Interviewer: Which surface of the target, the ribonuclease P protein component from Helicobacter, does this minibinder cover?

Designer: Mostly helices and adjoining loops, mixing aromatic, proline and polar side chains. The binder meets them with its first and third helices. The structures and binding effects here are all computed, and however credible, none is measured.

Interviewer: The target sequence is: MGALKVDSLKNKREFDCIFRNGSRFDTPYFSLYILLPKQLTPKISQKAFRIYQDIQSRKADVYLGLSVSKKIGCAPKRNLYKRRMRALCQDKSFKGLCLVFVPKIGIKDLSYADFATMCQKALKYTYKKSQNIASRVYA

The starting binder, our first reference, is: MLEEKLEVIDQIVLNVGRGLTDEEFEKMLAEEEKEMRAKGYSDEQIEQFKKQMRKIFEEYKEAFKKANASQ

In silico complex, binder last:
Amino acid sequence: MGALKVDSLKNKREFDCIFRNGSRFDTPYFSLYILLPKQLTPKISQKAFRIYQDIQSRKADVYLGLSVSKKIGCAPKRNLYKRRMRALCQDKSFKGLCLVFVPKIGIKDLSYADFATMCQKALKYTYKKSQNIASRVYA
Amino acid sequence: MLEEKLEVIDQIVLNVGRGLTDEEFEKMLAEEEKEMRAKGYSDEQIEQFKKQMRKIFEEYKEAFKKANASQ
Repeated sequence: MGALKVDSLKNKREFDCIFRNGSRFDTPYFSLYILLPKQLTPKISQKAFRIYQDIQSRKADVYLGLSVSKKIGCAPKRNLYKRRMRALCQDKSFKGLCLVFVPKIGIKDLSYADFATMCQKALKYTYKKSQNIASRVYA
Repeated sequence: MLEEKLEVIDQIVLNVGRGLTDEEFEKMLAEEEKEMRAKGYSDEQIEQFKKQMRKIFEEYKEAFKKANASQ
């Protein structure tokens, strides 16, 4: 059972692709954007497909963008939140996904256990939403 | 059958941009067919499933090809 390769989103175009095409899950503590492969339907823009191909050419298991404002806290705190998110991406349920993590100031009050649970809820919500859309498109 | 379709579609999108070949795709379908038979799907249901997945595979190949040609 090997570790997953987690790579970074590299630039604004890649972040914007996830912001624009992914599902947003919002909490008082953070926002998490999740792009499932099936959300890039064949009818989406060719620009989106090109950006997605550039991302996937790096051949990682998970692609993670970390959008952590300096308002969140001091550098050690910001690094803690980044480490927690990267650690979560080792969970096999995130394999194949592109994510953007945007913590809010309230995250300082959130335990790791609760953070992990909320991220799993975000994933479940995203799959449920995509399942309804895909059933109408591909039925 | 929807769960099986969505799983295959995710694999198509993930792998077409990485060069998934027709042969690799058919092997993936064959593996899914084995699971569907174990769940009790009929030959007719499985054939319909495979036909739909092949159509979707061709659609994604074309979408990625067009995205590359626009360079």

The first step is D10N. In the binder's first helix, D10 touches target P37 and K38, with a salt bridge to K38 and a hydrogen bond to its backbone. What happens?

Designer: The variant is a poorer predicted binder, with no reliable placement on the target. Asparagine keeps the size but drops the charge, probably costing the salt bridge.

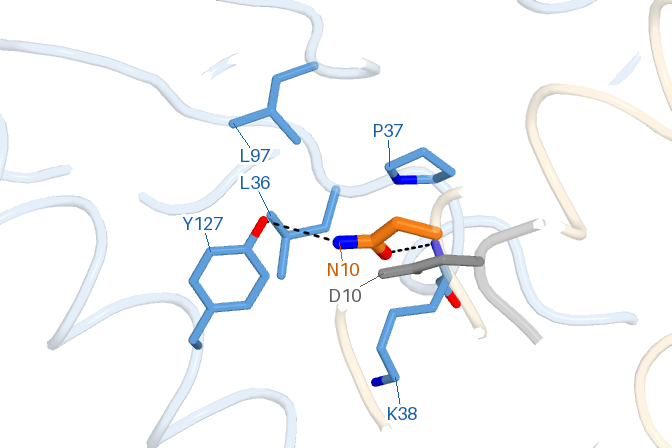
D10N near target P37 and K38, with the old side chain gray, the new one orange and target residues blue. Dashes in these pictures mark polar contacts in a single prediction; only those that persist from model to model count as bonds in the text.

Interviewer: And L6W? Binder L6, a turn earlier, rests against target K38, Q131 and A134.

Designer: That is predicted to be damaging, and the binding arrangement becomes uncertain. Tryptophan may be too bulky there.

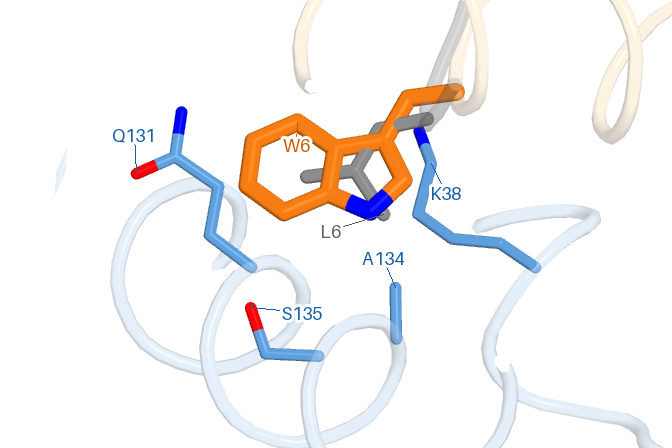
L6W with target K38, Q131, A134 and S135.

Interviewer: What about V16L, at a first-helix position with no consistent target contact?

Designer: It gives a far better predicted binder and becomes the reference. L16 only grazes target Q53, while binder R18 now leans on target Q56. Those contacts hardly explain so large a gain; leucine's greater liking for helices may contribute.

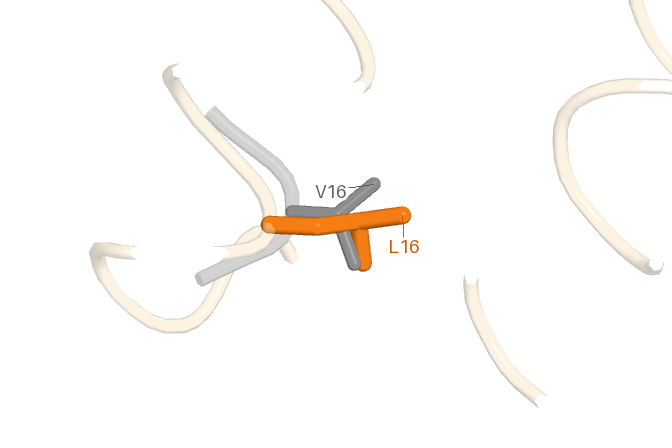
V16L, with no target residue near enough to draw.

Interviewer: How does D10N fare on this reference, where D10 still grips target P37 and K38?

Designer: It is predicted to be severely damaging, again without a dependable pose. Leucine at 16 apparently cannot make up for the missing charge.

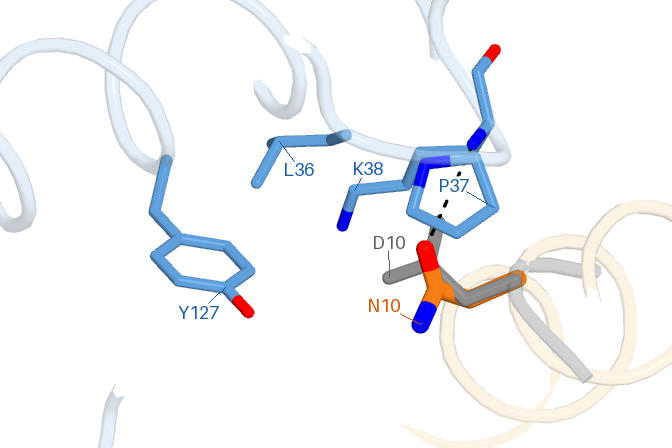
D10N with target L36, P37, K38 and Y127.

Interviewer: Next is L14I. Binder L14 lies against target P37 and G96.

Designer: The edit is predicted to be tolerated, with essentially no change, so the reference stays. I14 touches P37 but not G96, suggesting that a similar hydrophobic side chain suffices.

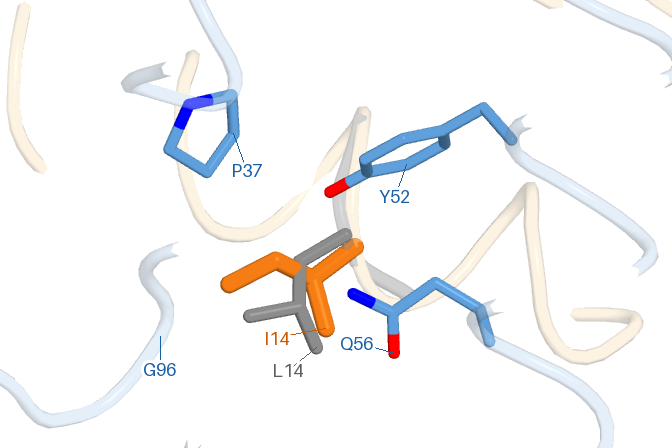
L14I with target P37, Y52, Q56 and G96.

Interviewer: In the binder's third helix, E59 just brushes target P42. What does E59M do?

Designer: It is neither a better nor a poorer predicted binder, and is not kept. M59 settles against P42, and binder Y60 against target Y138, but the extra packing seems to add little.

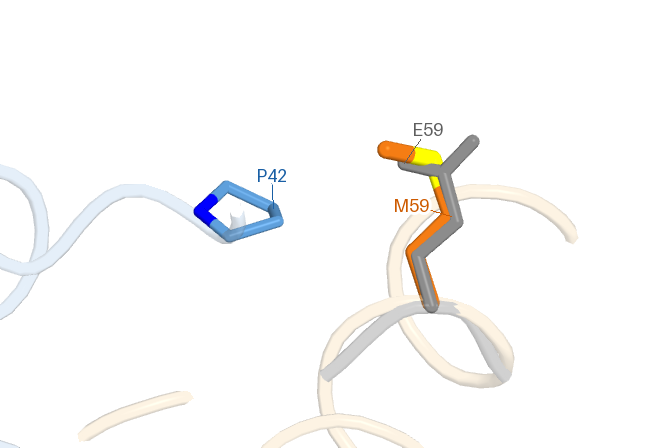
E59M beside target P42.

Interviewer: And V13Y? Binder V13 nestles among target P37, L40 and Y52.

Designer: The result is a much poorer predicted binder whose position cannot be trusted. A space that suits valine probably cannot hold a tyrosine ring.

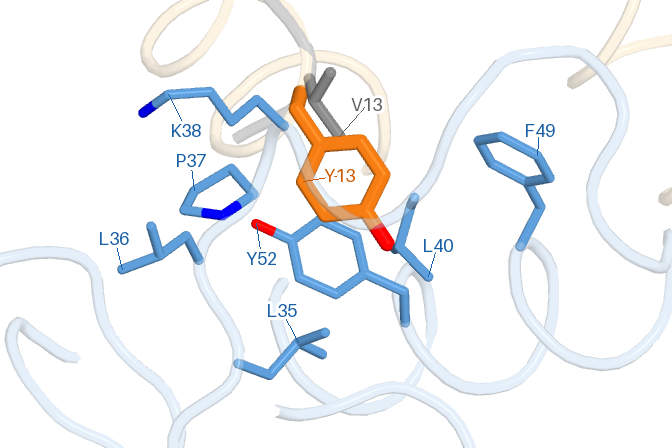
V13Y overlaid on the reference pose, with target P37, L40, F49 and Y52.

Interviewer: Then F64L, where the binder's third helix sets a ring against target F49, Y52 and Q53?

Designer: Losing that ring is predicted to be highly damaging, and no convincing pose emerges. Leucine is hydrophobic too, but presumably lacks the broad face this aromatic patch favors.

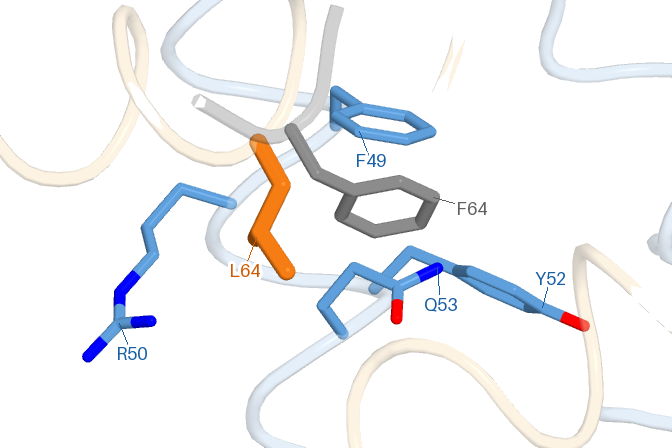
F64L with target F49, R50, Y52 and Q53.

Interviewer: What of Y60M? Binder Y60 contacts target L40, T41, P42 and F49, and hydrogen-bonds to the L40 backbone.

Designer: This is a far poorer predicted binder. M60 keeps only T41 and P42, and although new contacts form elsewhere, binder L6 and I9 lose target K38. Tyrosine likely anchors the target loop through both ring and hydroxyl.

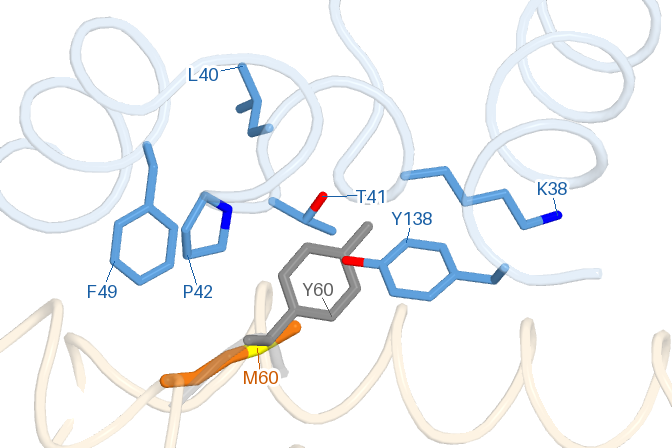
Y60M with target L40, T41, P42, F49 and Y138.

Interviewer: Back in the first helix comes G17A. Binder G17 lightly touches target Q53, Q56 and S57.

Designer: Alanine is predicted to be advantageous, and this design, retaining V16L, becomes the reference. A17 fits against target Y52 and Q56, though binder F64 loses Y52. The methyl group plausibly fills a small gap while steadying the helix.

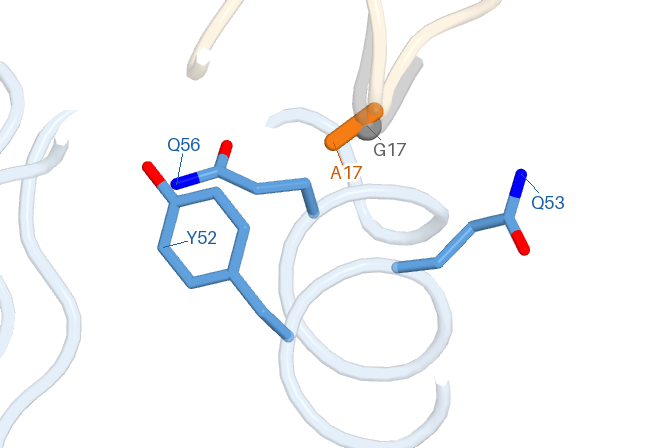
G17A with target Y52, Q53 and Q56.

Interviewer: Binder F64 now rests on target F49 and Q53. How does F64V compare?

Designer: It makes a poorer predicted binder. V64 touches target P42 and F49, and contacts shift elsewhere, with binder Q52 losing its hydrogen bond to the target Y138 backbone. Like leucine, valine seems unable to replace the ring.

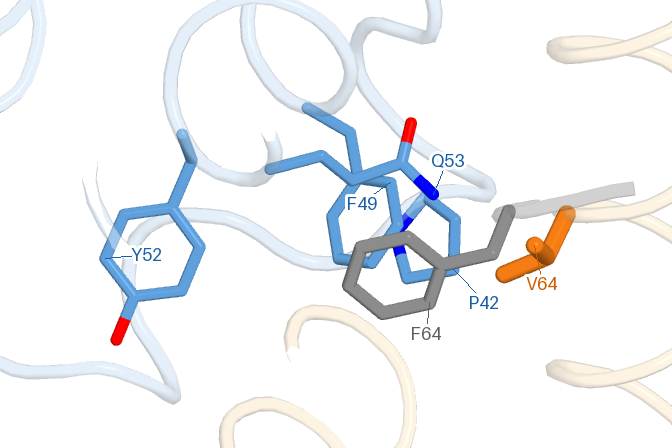
F64V with target P42, F49, Y52 and Q53.

Interviewer: And D10N with A17 in place, where binder D10 has the same contacts with target P37 and K38?

Designer: The edit is predicted to be very damaging. This time the pose is informative: N10 still touches both residues and bonds to the K38 backbone, but the salt bridge is gone. Binder R18 also slips off target K59. This strengthens the inference that charge matters.

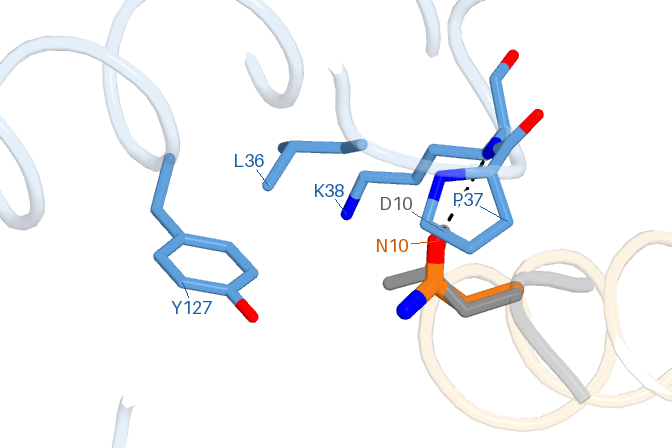
D10N beside target P37, K38 and Y127.

Interviewer: What does L14I do here, with binder L14 still on target P37 and G96?

Designer: Again it is predicted to be tolerated without a gain, so leucine stays. I14 keeps both contacts, while binder A17 gains target Q53 and binder A67 loses target R50. Either isomer appears adequate.

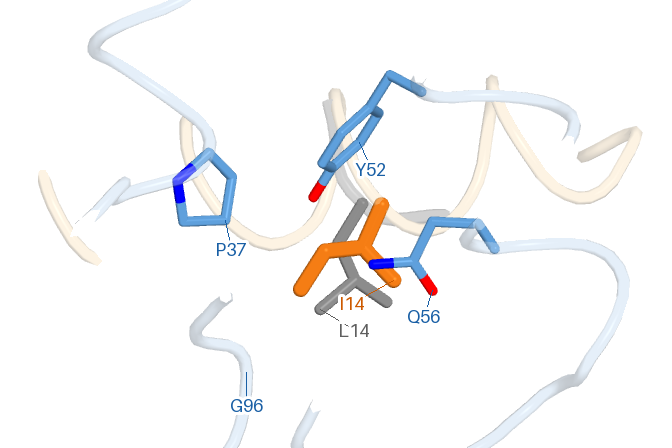
L14I beside target P37, Y52, Q56 and G96.

Interviewer: Consider I56L. Binder I56, in the third helix, leans against target Y138.

Designer: That yields a much poorer predicted binder, with its placement unresolved. Isoleucine's branching may matter against the ring, though the contacts alone don't explain such a drop.

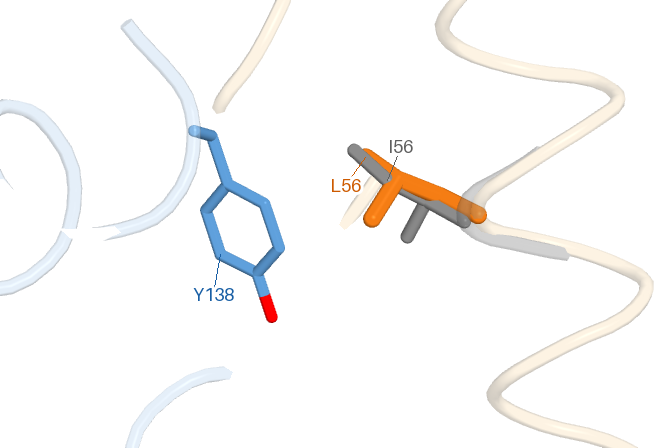
I56L overlaid on the reference pose, beside target Y138.

Interviewer: And Y60Q? Binder Y60 spans target L40, T41, P42 and F49, with hydrogen bonds to the L40 backbone and Y138.

Designer: Glutamine is predicted to be strongly damaging. Q60 touches only Y138, the hydrogen bonds vanish, and binder V13 loses target Y52. Together with methionine, this suggests that neither polarity nor hydrophobicity alone replaces tyrosine.

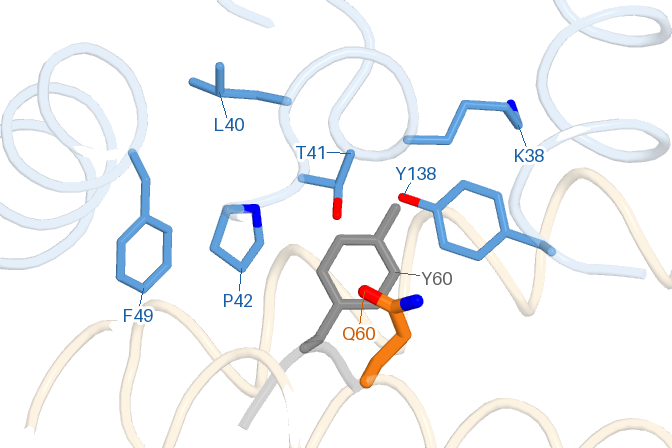
Y60Q with target L40, T41, P42, F49 and Y138.

Interviewer: What about V13W, with binder V13 tucked against target P37 and Y52?

Designer: It is a far poorer predicted binder and finds no credible pose. As with tyrosine, crowding is the likely cause.

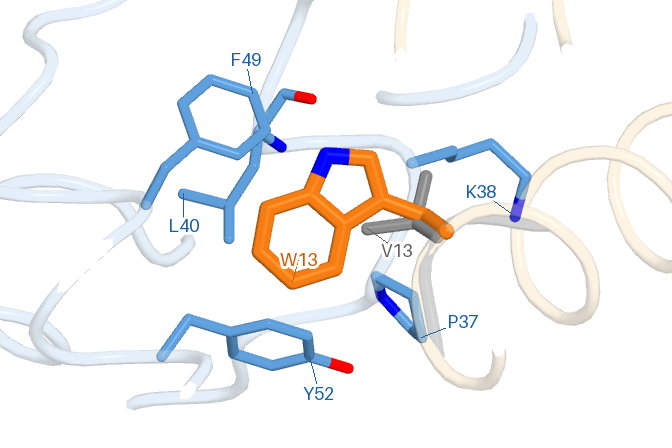
V13W overlaid on the reference pose, with target P37, L40, F49 and Y52.

Interviewer: Which design comes out best overall?

Designer: V16L+G17A, a far better predicted binder than the start, with a confidently modelled interface. Its sequence is: MLEEKLEVIDQIVLNLARGLTDEEFEKMLAEEEKEMRAKGYSDEQIEQFKKQMRKIFEEYKEAFKKANASQ

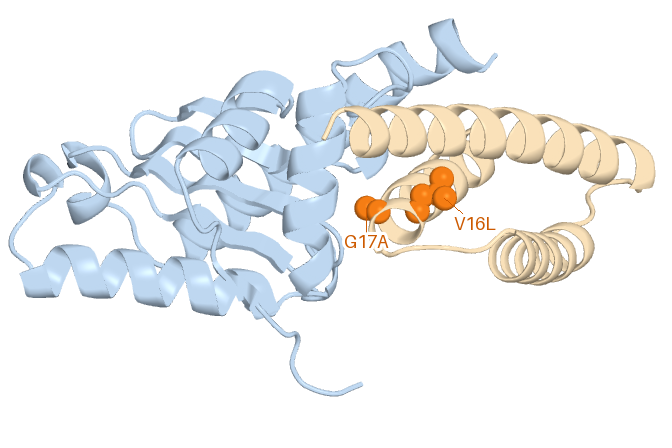
The final complex, target pale blue and binder pale orange, with the side chains changed by V16L+G17A as orange spheres.

Interviewer: So what does this target want from a binder?

Designer: In the binder's first helix, the predictions favor a negative charge at 10 for target K38, compact valine at 13 against target P37 and Y52, and leucine at 6. They prefer alanine to glycine at 17, facing target Y52 and Q56, and leucine to valine at 16, despite little direct contact.

In the third helix, they favor tyrosine at 60 for the target loop from L40 to P42, phenylalanine at 64 against target F49, and isoleucine at 56 against target Y138. There is some freedom at binder 14, which accepts isoleucine, and 59, which accepts methionine. The predictions argue against neutralizing binder D10, putting large rings at 6 or 13, swapping I56 for leucine, or removing the rings at 60 and 64.